# Antibody Fv design against a Sporosarcina DinB-like domain-containing protein

Target (residues unprefixed): MGALQQFSMARGYTLGLVKRVDEQVWDAQPEGFSNTIRWNVGHIYSLTEDLLNRAMNDYPVDKLEWAEFFAPGTSPSTWPSTPPAKEELFAAMKDQGKRISQLTEQQLVHQLSTPISIGKFITMETAEEVLQFLTWHEGMHAGLIDGLLKVNK

Starting Fv (H: heavy, L: light, each numbered sequentially): VH: QVQLQQPGAELVKPGASVKMSCKASGYDFTRSLLTWVKQRPGQGLEWIGDIWVGPGVTNYNEKFKSKATLTVDTSSSTAYMQLRSLTSEDSAVYYCARNAVGIPGGFYALGYWGQGTSVTVSS VL: DIVLTQSPVSLAVSLGQRATISCRASESNNPDFPSDMYWYQQKPGQAPKLLIYRTDKLASGIPARFSGSGSRTDFTLTIHPVEADDVATYYCQQNDGNVVTFGGGTKLEIK

Folding the sequences together gives this model.
Amino acid sequence: MGALQQFSMARGYTLGLVKRVDEQVWDAQPEGFSNTIRWNVGHIYSLTEDLLNRAMNDYPVDKLEWAEFFAPGTSPSTWPSTPPAKEELFAAMKDQGKRISQLTEQQLVHQLSTPISIGKFITMETAEEVLQFLTWHEGMHAGLIDGLLKVNK
Amino acid sequence: QVQLQQPGAELVKPGASVKMSCKASGYDFTRSLLTWVKQRPGQGLEWIGDIWVGPGVTNYNEKFKSKATLTVDTSSSTAYMQLRSLTSEDSAVYYCARNAVGIPGGFYALGYWGQGTSVTVSS
Amino acid sequence: DIVLTQSPVSLAVSLGQRATISCRASESNNPDFPSDMYWYQQKPGQAPKLLIYRTDKLASGIPARFSGSGSRTDFTLTIHPVEADDVATYYCQQNDGNVVTFGGGTKLEIK
Repeated sequence: MGALQQFSMARGYTLGLVKRVDEQVWDAQPEGFSNTIRWNVGHIYSLTEDLLNRAMNDYPVDKLEWAEFFAPGTSPSTWPSTPPAKEELFAAMKDQGKRISQLTEQQLVHQLSTPISIGKFITMETAEEVLQFLTWHEGMHAGLIDGLLKVNK
Repeated sequence: QVQLQQPGAELVKPGASVKMSCKASGYDFTRSLLTWVKQRPGQGLEWIGDIWVGPGVTNYNEKFKSKATLTVDTSSSTAYMQLRSLTSEDSAVYYCARNAVGIPGGFYALGYWGQGTSVTVSS
Repeated sequence: DIVLTQSPVSLAVSLGQRATISCRASESNNPDFPSDMYWYQQKPGQAPKLLIYRTDKLASGIPARFSGSGSRTDFTLTIHPVEADDVATYYCQQNDGNVVTFGGGTKLEIK
């Protein structure tokens, strides 16, 4: 239960930040930043969908086409068209948080048949370990979101 | 159906340039990442670079930054690669490829390939 | 850049038997990018064809006798049972979020 509690804390923090961002700040890209608030929110969502789909066979990937905008290796400069609206991203983040809050202990302790490795840093063998990584990952990007907010004040 | 049409062969002289095409059909050309791959006779596959078709943003293998230029013409749904200062080392088959879509985790997979352009550099 | 080393360079397998192709990757330093493997089949005179994406997923239309496995630096393509139609060269591929690299290839023949 600790992994779910920590993820919920991280998502709540992210949603609190995003809720307070004015529309004109969402796409601001100050010198020294490679990405925007909109990209960071989309990236948190898209990577969470991808890794949970890989960790649990029955986890559906919502907004599959968002990978074109937010997958690792993308940036605002690579966007093929108009990106998802702020309201759509916020609603998707809330929905994802709700779906994750419903994961059972049995789902979390399930062993992955194909472990997930992130570079040289970690190899994850259970869905719980994936959720713990996603909590860290969200915290890192939420920190970038907060930094972007502060620089644009 | 996704299709990538490439000319079959180009015969060129050393020191010259060649510009080859990759004509796309069956999908929204502007919503794709196109990748170019080199294969010398009897050898493996080598990544040249890619282009985000919509914004025209390129990403090159360092080995090819001074050799290749990737461009697009969205009005004709055609991507181009120009190779400059040709030598015998540039004699190869050159493929264009598009990422897989509509499947979870397929974004980085080269799901659709052209049939390749055989470039022969001869004196 | 991630260096991919395939082994063996070639193999001959009897019809109906198991073929095993290995791809070893150098370590990635990108903490934001999963270490997955992609596999392609190339028959003589043809373009490569996607077989396996995201390490263990079959591409559309690929028969279940192909499978992928592995994690981090050690990845495997398995063909079981081997059929005559499987005579080809097989390539592994990785993306580190910026650079794409391919393995040197493994030629499969029927003995």

All structures and outcomes here are computed predictions, not measurements.

Step 1. The starting Fv, the first reference, receives H:Gly54Leu and H:Pro55Met (CDR-H2), H:Pro104Gly (CDR-H3) and L:Asp56Ala (CDR-L2). H:Gly54 grazes Pro80, H:Pro55 rests on Thr78 and Trp79, H:Pro104 on Val61 and Leu64, and L:Asp56 hydrogen-bonds to Thr114. The set is predicted to be severely damaging. No reliable pose emerges; losing two prolines may loosen the loops.

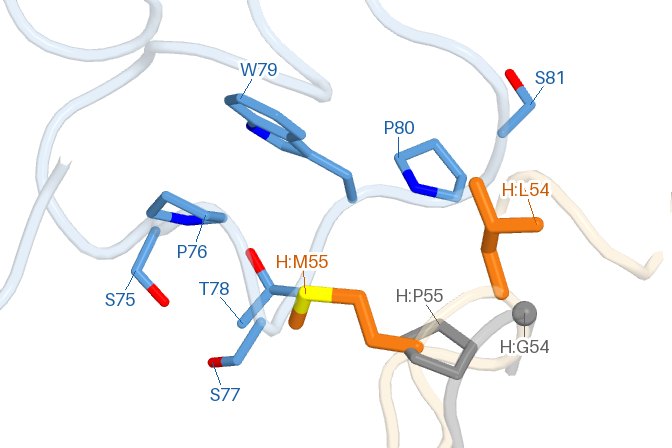
H:Pro55Met and H:Gly54Leu overlaid on the reference pose near Thr78, Trp79 and Pro80, with old side chains gray, new ones orange and target residues blue. These views use one predicted model apiece and draw its polar contacts as dashes; a bond that most other predictions lack is treated as absent in the text.

Step 2. L:Asn29Phe, L:Phe33Gln and L:Ser35Asn alter CDR-L1, where L:Asn29 hydrogen-bonds to Lys120, L:Phe33 touches Pro72 and L:Ser35 pairs backbones with Ser117. The calculation favors the trio, which becomes the reference. L:Phe29 meets Phe121, L:Gln33 keeps Pro72, and L:Asn35 adds a hydrogen bond to Gly119's backbone. L:Pro31 also reaches Trp136 and L:Asp32 gains contacts with His43 and His141, suggesting a better-seated loop.

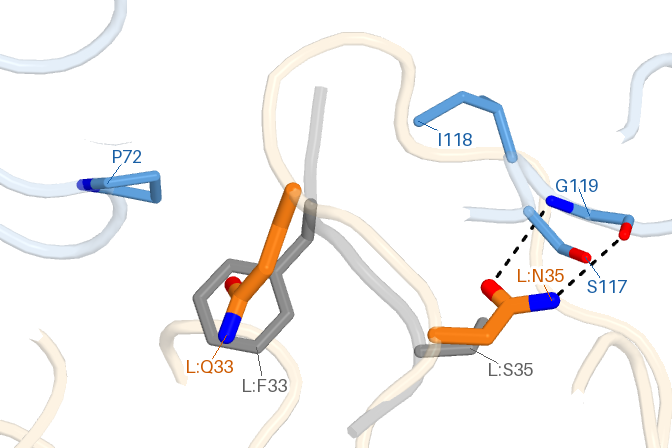
L:Ser35Asn and L:Phe33Gln with Pro72, Ser117 and Gly119.

Step 3. H:Ile103Tyr (CDR-H3) accompanies L:Phe29Tyr, L:Asp32Arg and L:Asp36Gln (CDR-L1). H:Ile103 brushes Leu64, L:Phe29 contacts Phe121, L:Asp32 hydrogen-bonds to His43, His137 and His141, and L:Asp36 forms a salt bridge with Arg54. By the model, this variant is far less likely to bind. Its placement is uncertain, but a long, positive arginine plausibly suits the histidine cluster poorly.

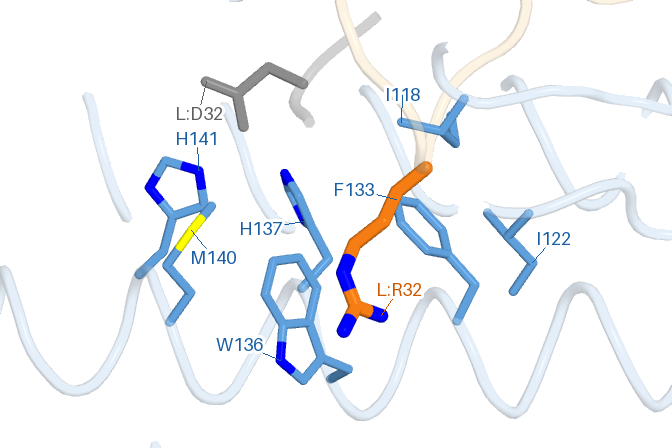
L:Asp32Arg overlaid on the reference pose near His137 and His141.

Step 4. H:Val57Tyr (CDR-H2) and L:Pro31Trp (CDR-L1) replace a valine skimming Ser77 and Thr78 and a proline against Trp136 and Met140. They are predicted to destabilize the complex greatly. H:Tyr57 packs against both its neighbors, but L:Trp31 trades Met140 for Phe121 and H:Phe107 leaves Ala67. The larger rings may displace the loops.

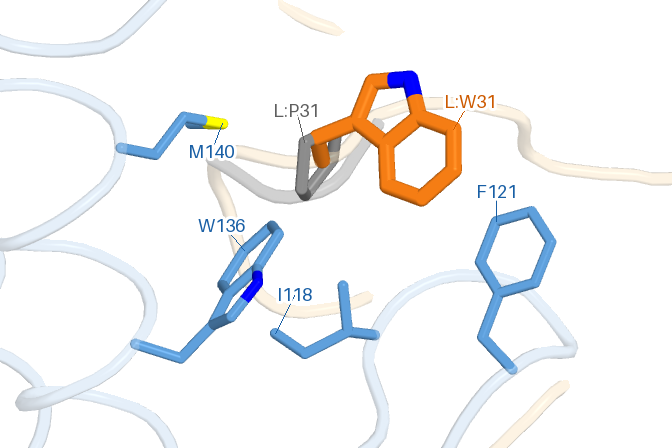
L:Pro31Trp with Phe121, Trp136 and Met140.

Step 5. H:Pro55Ala (CDR-H2) changes a Thr78 contact, and L:Arg54His (CDR-L2) a residue that bridges to Asp50, hydrogen-bonds to Asn53 and lies against the target's own Arg54. A much weaker binder is expected. H:Ala55 retains Thr78, whereas L:His54 loses both polar links, probably being too short and largely uncharged.

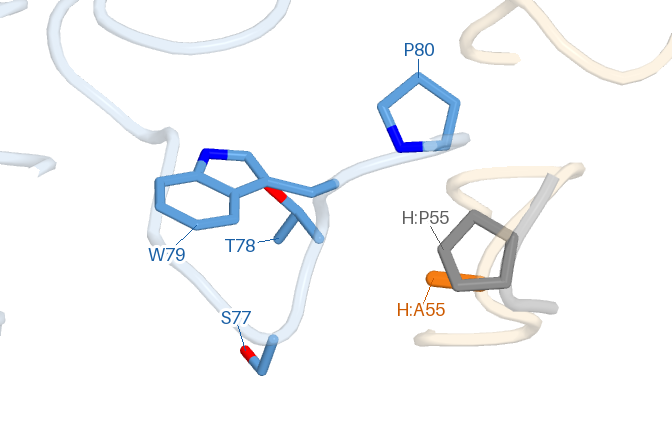
H:Pro55Ala with Thr78 and Trp79.

Step 6. H:Pro104Phe (CDR-H3) and L:Pro34Met (CDR-L1) replace prolines touching Val61 and Leu64, and Ile118, respectively. The calculation strongly disfavors them. H:Phe104 moves to a patch including Leu47, Asp50 and Ala67, L:Met34 spreads to Leu51, Ile116 and Phe133, and L:Arg54 loses its Asn53 bond. The added packing may not repay the loss of proline rigidity.

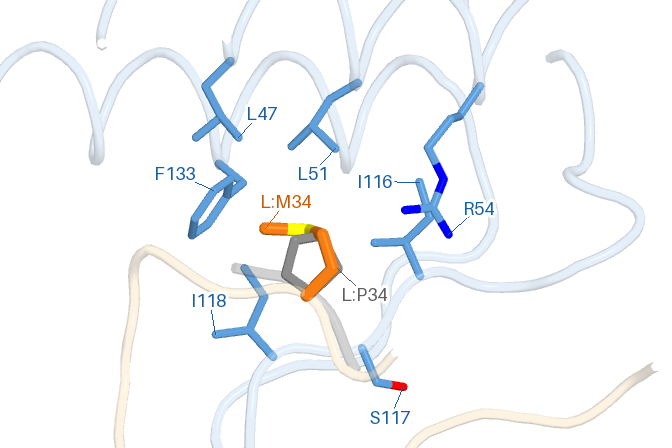
L:Pro34Met with Leu51, Ile116, Ile118 and Phe133.

Step 7. This step combines L:Phe29Leu and L:Asp32Pro (CDR-L1), L:Thr55Ala (CDR-L2) and L:Gly97Asp (CDR-L3). The old residues respectively contact Phe121, the three histidines, Thr114 and, faintly, Pro72 and Gly73. The predicted damage is large, and no dependable pose results. Proline cannot reproduce the aspartate's hydrogen bonds, which is one possible cause.

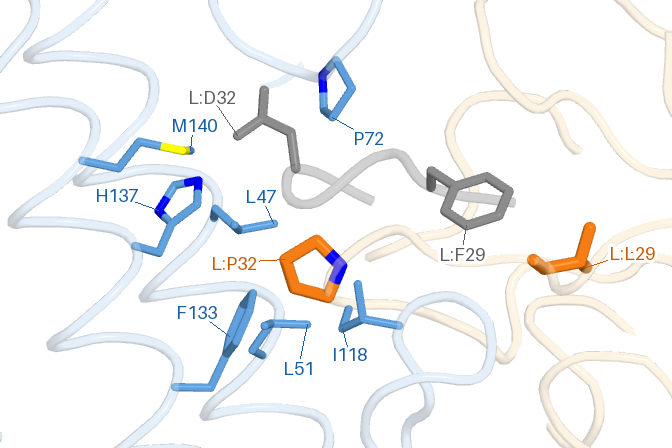
L:Asp32Pro and L:Phe29Leu overlaid on the reference pose near Pro72, His137 and Met140.

Step 8. H:Arg31Tyr (CDR-H1), H:Gly54Ser (CDR-H2) and H:Tyr108Phe (CDR-H3) alter a salt bridge to Glu68, a glancing Pro80 contact and a hydrogen bond to Pro72's backbone. Binding is modelled as far less likely. The complex is not confidently placed; removing both a charge and a hydroxyl may cost two polar anchors.

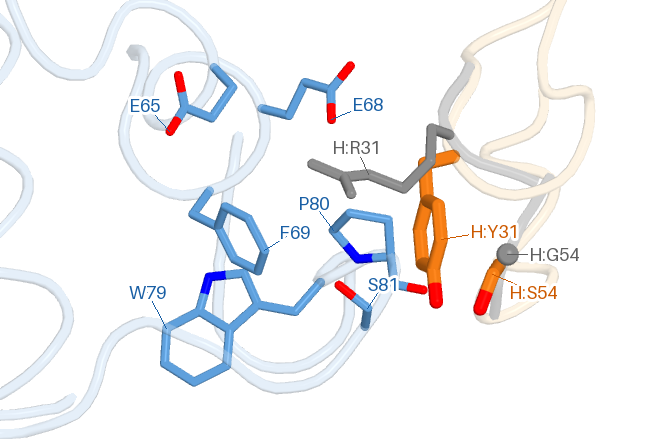
H:Arg31Tyr and H:Gly54Ser overlaid on the reference pose near Glu68 and Pro80.

Step 9. H:Val101Lys (CDR-H3) replaces a residue barely reaching Glu68, and L:Asn95Gln (CDR-L3) one without lasting target contact. The pair is predicted to be advantageous and becomes the reference. H:Lys101 forms a salt bridge with Glu68 while L:Gln95 stays clear of the target, so charge pairing is the likelier explanation.

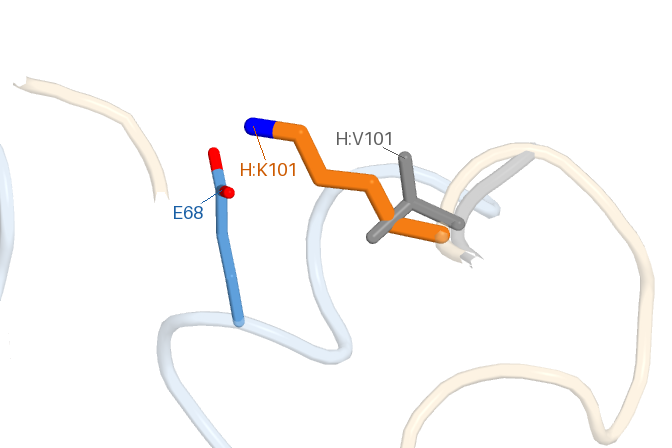
H:Val101Lys with Glu68.

Step 10. H:Lys101Val, L:Phe29Asn, L:Gln33Phe and L:Asn35Ser restore starting residues at positions now contacting Glu68, Lys120, Pro72, and Ser117 and Gly119, respectively. The reversal is heavily disfavored by the calculation. L:Phe33 adds Leu47 and Ile118, but the lysine's salt bridge disappears, as do the backbone bonds to Ser117, Gly119 and Lys120. CDR-L1 apparently slips off this stretch of the target.

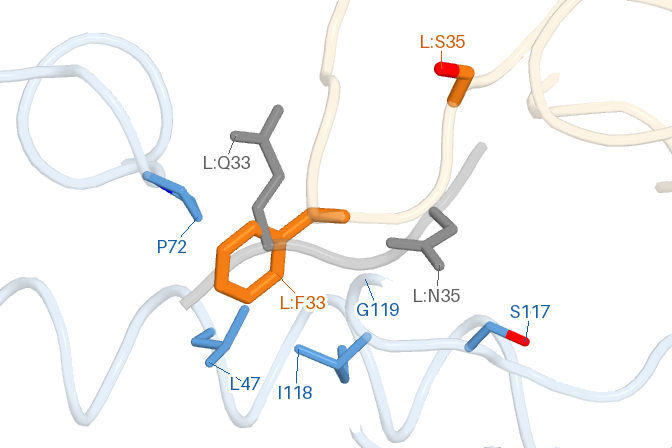
L:Gln33Phe and L:Asn35Ser with Leu47, Pro72, Ser117 and Ile118.

Step 11. H:Gly102Asn and H:Ile103Leu (CDR-H3) join L:Pro31Val (CDR-L1) and L:Asp56Ser (CDR-L2). Both heavy-chain residues graze Leu64, L:Pro31 touches Phe121, Trp136 and Met140, and L:Asp56 hydrogen-bonds to Thr114. Predicted to stabilize the complex, the set becomes the reference. L:Val31 adds Ile118, L:Ser56 keeps the hydrogen bond, and the new heavy-chain residues make little or no contact. Valine may fill the hydrophobic patch better, though its effect is not isolated. The gain comes despite H:Lys101 losing its salt bridge.

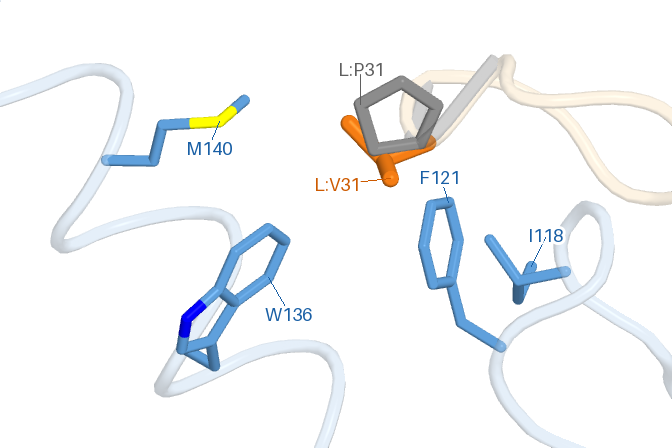
L:Pro31Val with Ile118, Phe121, Trp136 and Met140.

Step 12. H:Arg31Ile, H:Tyr108Trp, L:Asn35Ser and L:Asp36Gln change residues bonded respectively to Glu68 and Ser81, Pro72, Ser117 and Gly119, and Arg54. The variant is expected to be a far weaker binder. H:Ile31 merely packs, H:Trp108 keeps its hydrogen bond but leaves Ala71, L:Ser35 loses Gly119, and L:Gln36 offers Arg54 only a hydrogen bond. Losing two salt bridges probably contributes.

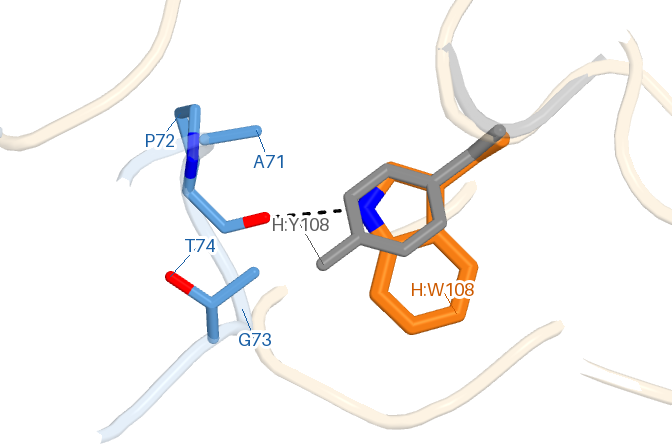
H:Tyr108Trp with Ala71, Pro72 and Gly73.

Step 13. H:Arg31Lys, H:Val57His and L:Pro34Trp replace the arginine bonded to Glu68 and Ser81, the valine skimming Ser77 and Thr78, and a proline on Leu51 and Arg54. The calculation disfavors the combination. H:His57 hydrogen-bonds to Ser77 and H:Lys101 regains Glu68, but H:Lys31 only touches Pro80. L:Trp34 reaches Leu47 and Ile118, possibly crowding L:Val31, which loses Ile118.

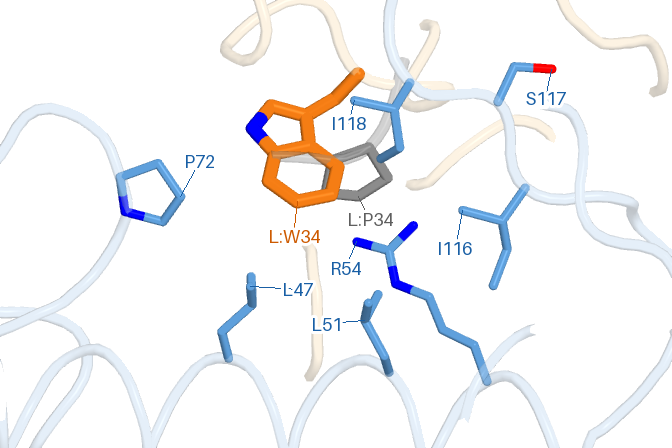
L:Pro34Trp with Leu47, Leu51 and Ile118.

Step 14. In CDR-L1, L:Ser28Asp and L:Phe29Tyr alter two Lys120 contacts, and L:Asp36Arg alters the salt-bridge partner of Arg54. Severe destabilization is predicted. No trustworthy pose is available, though turning an attractive charge pair into a repulsive one could account for it.

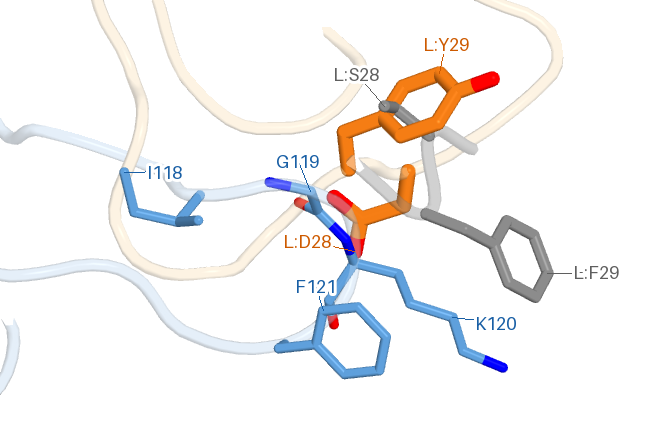
L:Phe29Tyr and L:Ser28Asp overlaid on the reference pose near Lys120 and Phe121.

Step 15. H:Asn102Ser changes a marginal Leu64 contact, and L:Phe29Leu a ring lying on Lys120. Both together are predicted to be tolerated, with essentially no change, and the reference stays. H:Ser102 remains marginal and L:Leu29 covers Lys120 and Phe121, suggesting that this position needs no aromatic ring.

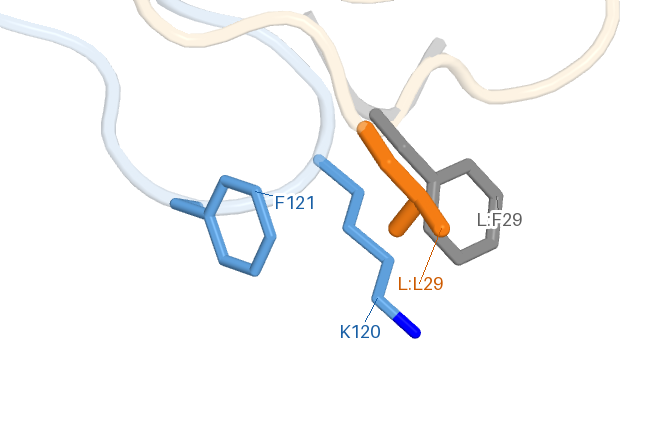
L:Phe29Leu with Lys120 and Phe121.

Step 16. H:Tyr108Arg replaces the ring that rests on Ala71 and hydrogen-bonds to Pro72, and L:Asn35Tyr the residue bonded to Ser117 and Gly119. The model makes binding much less likely. L:Tyr35 preserves those bonds, although L:Val31 loses Ile118 and L:Thr55 loses Thr114. H:Arg108 hardly reaches Pro72, so the missing tyrosine anchor is a plausible cause.

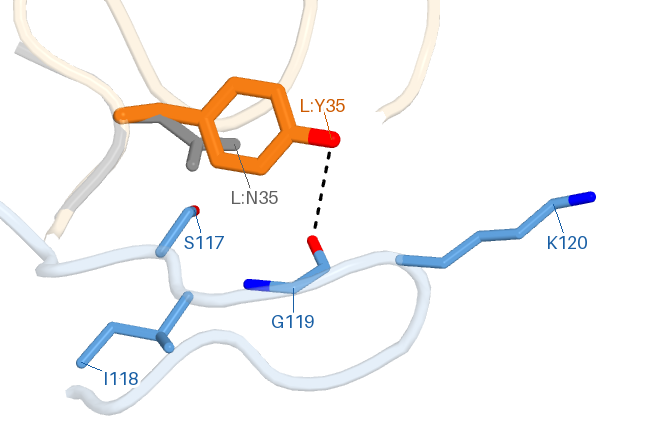
L:Asn35Tyr with Ser117, Ile118 and Gly119.

The best design comes from step 11 and also carries the substitutions of steps 2 and 9. It is strongly favored over the starting Fv, and its interface is confidently predicted.

Final sequence: VH: QVQLQQPGAELVKPGASVKMSCKASGYDFTRSLLTWVKQRPGQGLEWIGDIWVGPGVTNYNEKFKSKATLTVDTSSSTAYMQLRSLTSEDSAVYYCARNAKNLPGGFYALGYWGQGTSVTVSS VL: DIVLTQSPVSLAVSLGQRATISCRASESFNVDQPNDMYWYQQKPGQAPKLLIYRTSKLASGIPARFSGSGSRTDFTLTIHPVEADDVATYYCQQQDGNVVTFGGGTKLEIK

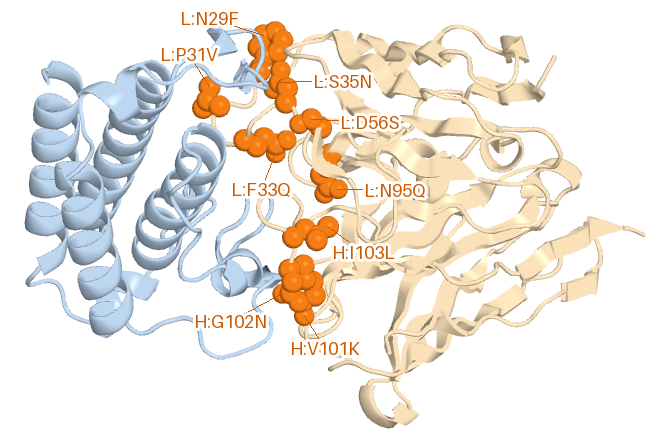
The final complex, with the target pale blue, the binder pale orange and side chains differing from the start as orange spheres.

Because substitutions always come in groups, preferences at single positions are inferences. The predictions favor an interface centered on CDR-L1: a compact hydrophobic residue at L:31 against Ile118, Phe121, Trp136 and Met140, aspartate at L:32 for His43, His137 and His141, and aspartate at L:36 for Arg54. Backbone bonds from L:Ser28 and L:Asn35 hold Lys120 and Ser117, with the asparagine also reaching Gly119. Phenylalanine or leucine suits L:29.

Elsewhere they favor H:Arg31 facing Glu68, H:Tyr108 on Pro72, L:Arg54 beside Asp50 and Asn53, and a small hydrogen-bonding residue at L:56 for Thr114. H:Trp52 and H:Phe107, never varied, supply aromatic packing. The calculations argue against removing or reversing the paired charges, replacing prolines H:55, H:104 and L:34, or putting tryptophan at L:31. Extra bulk often adds contacts here without improving predicted binding.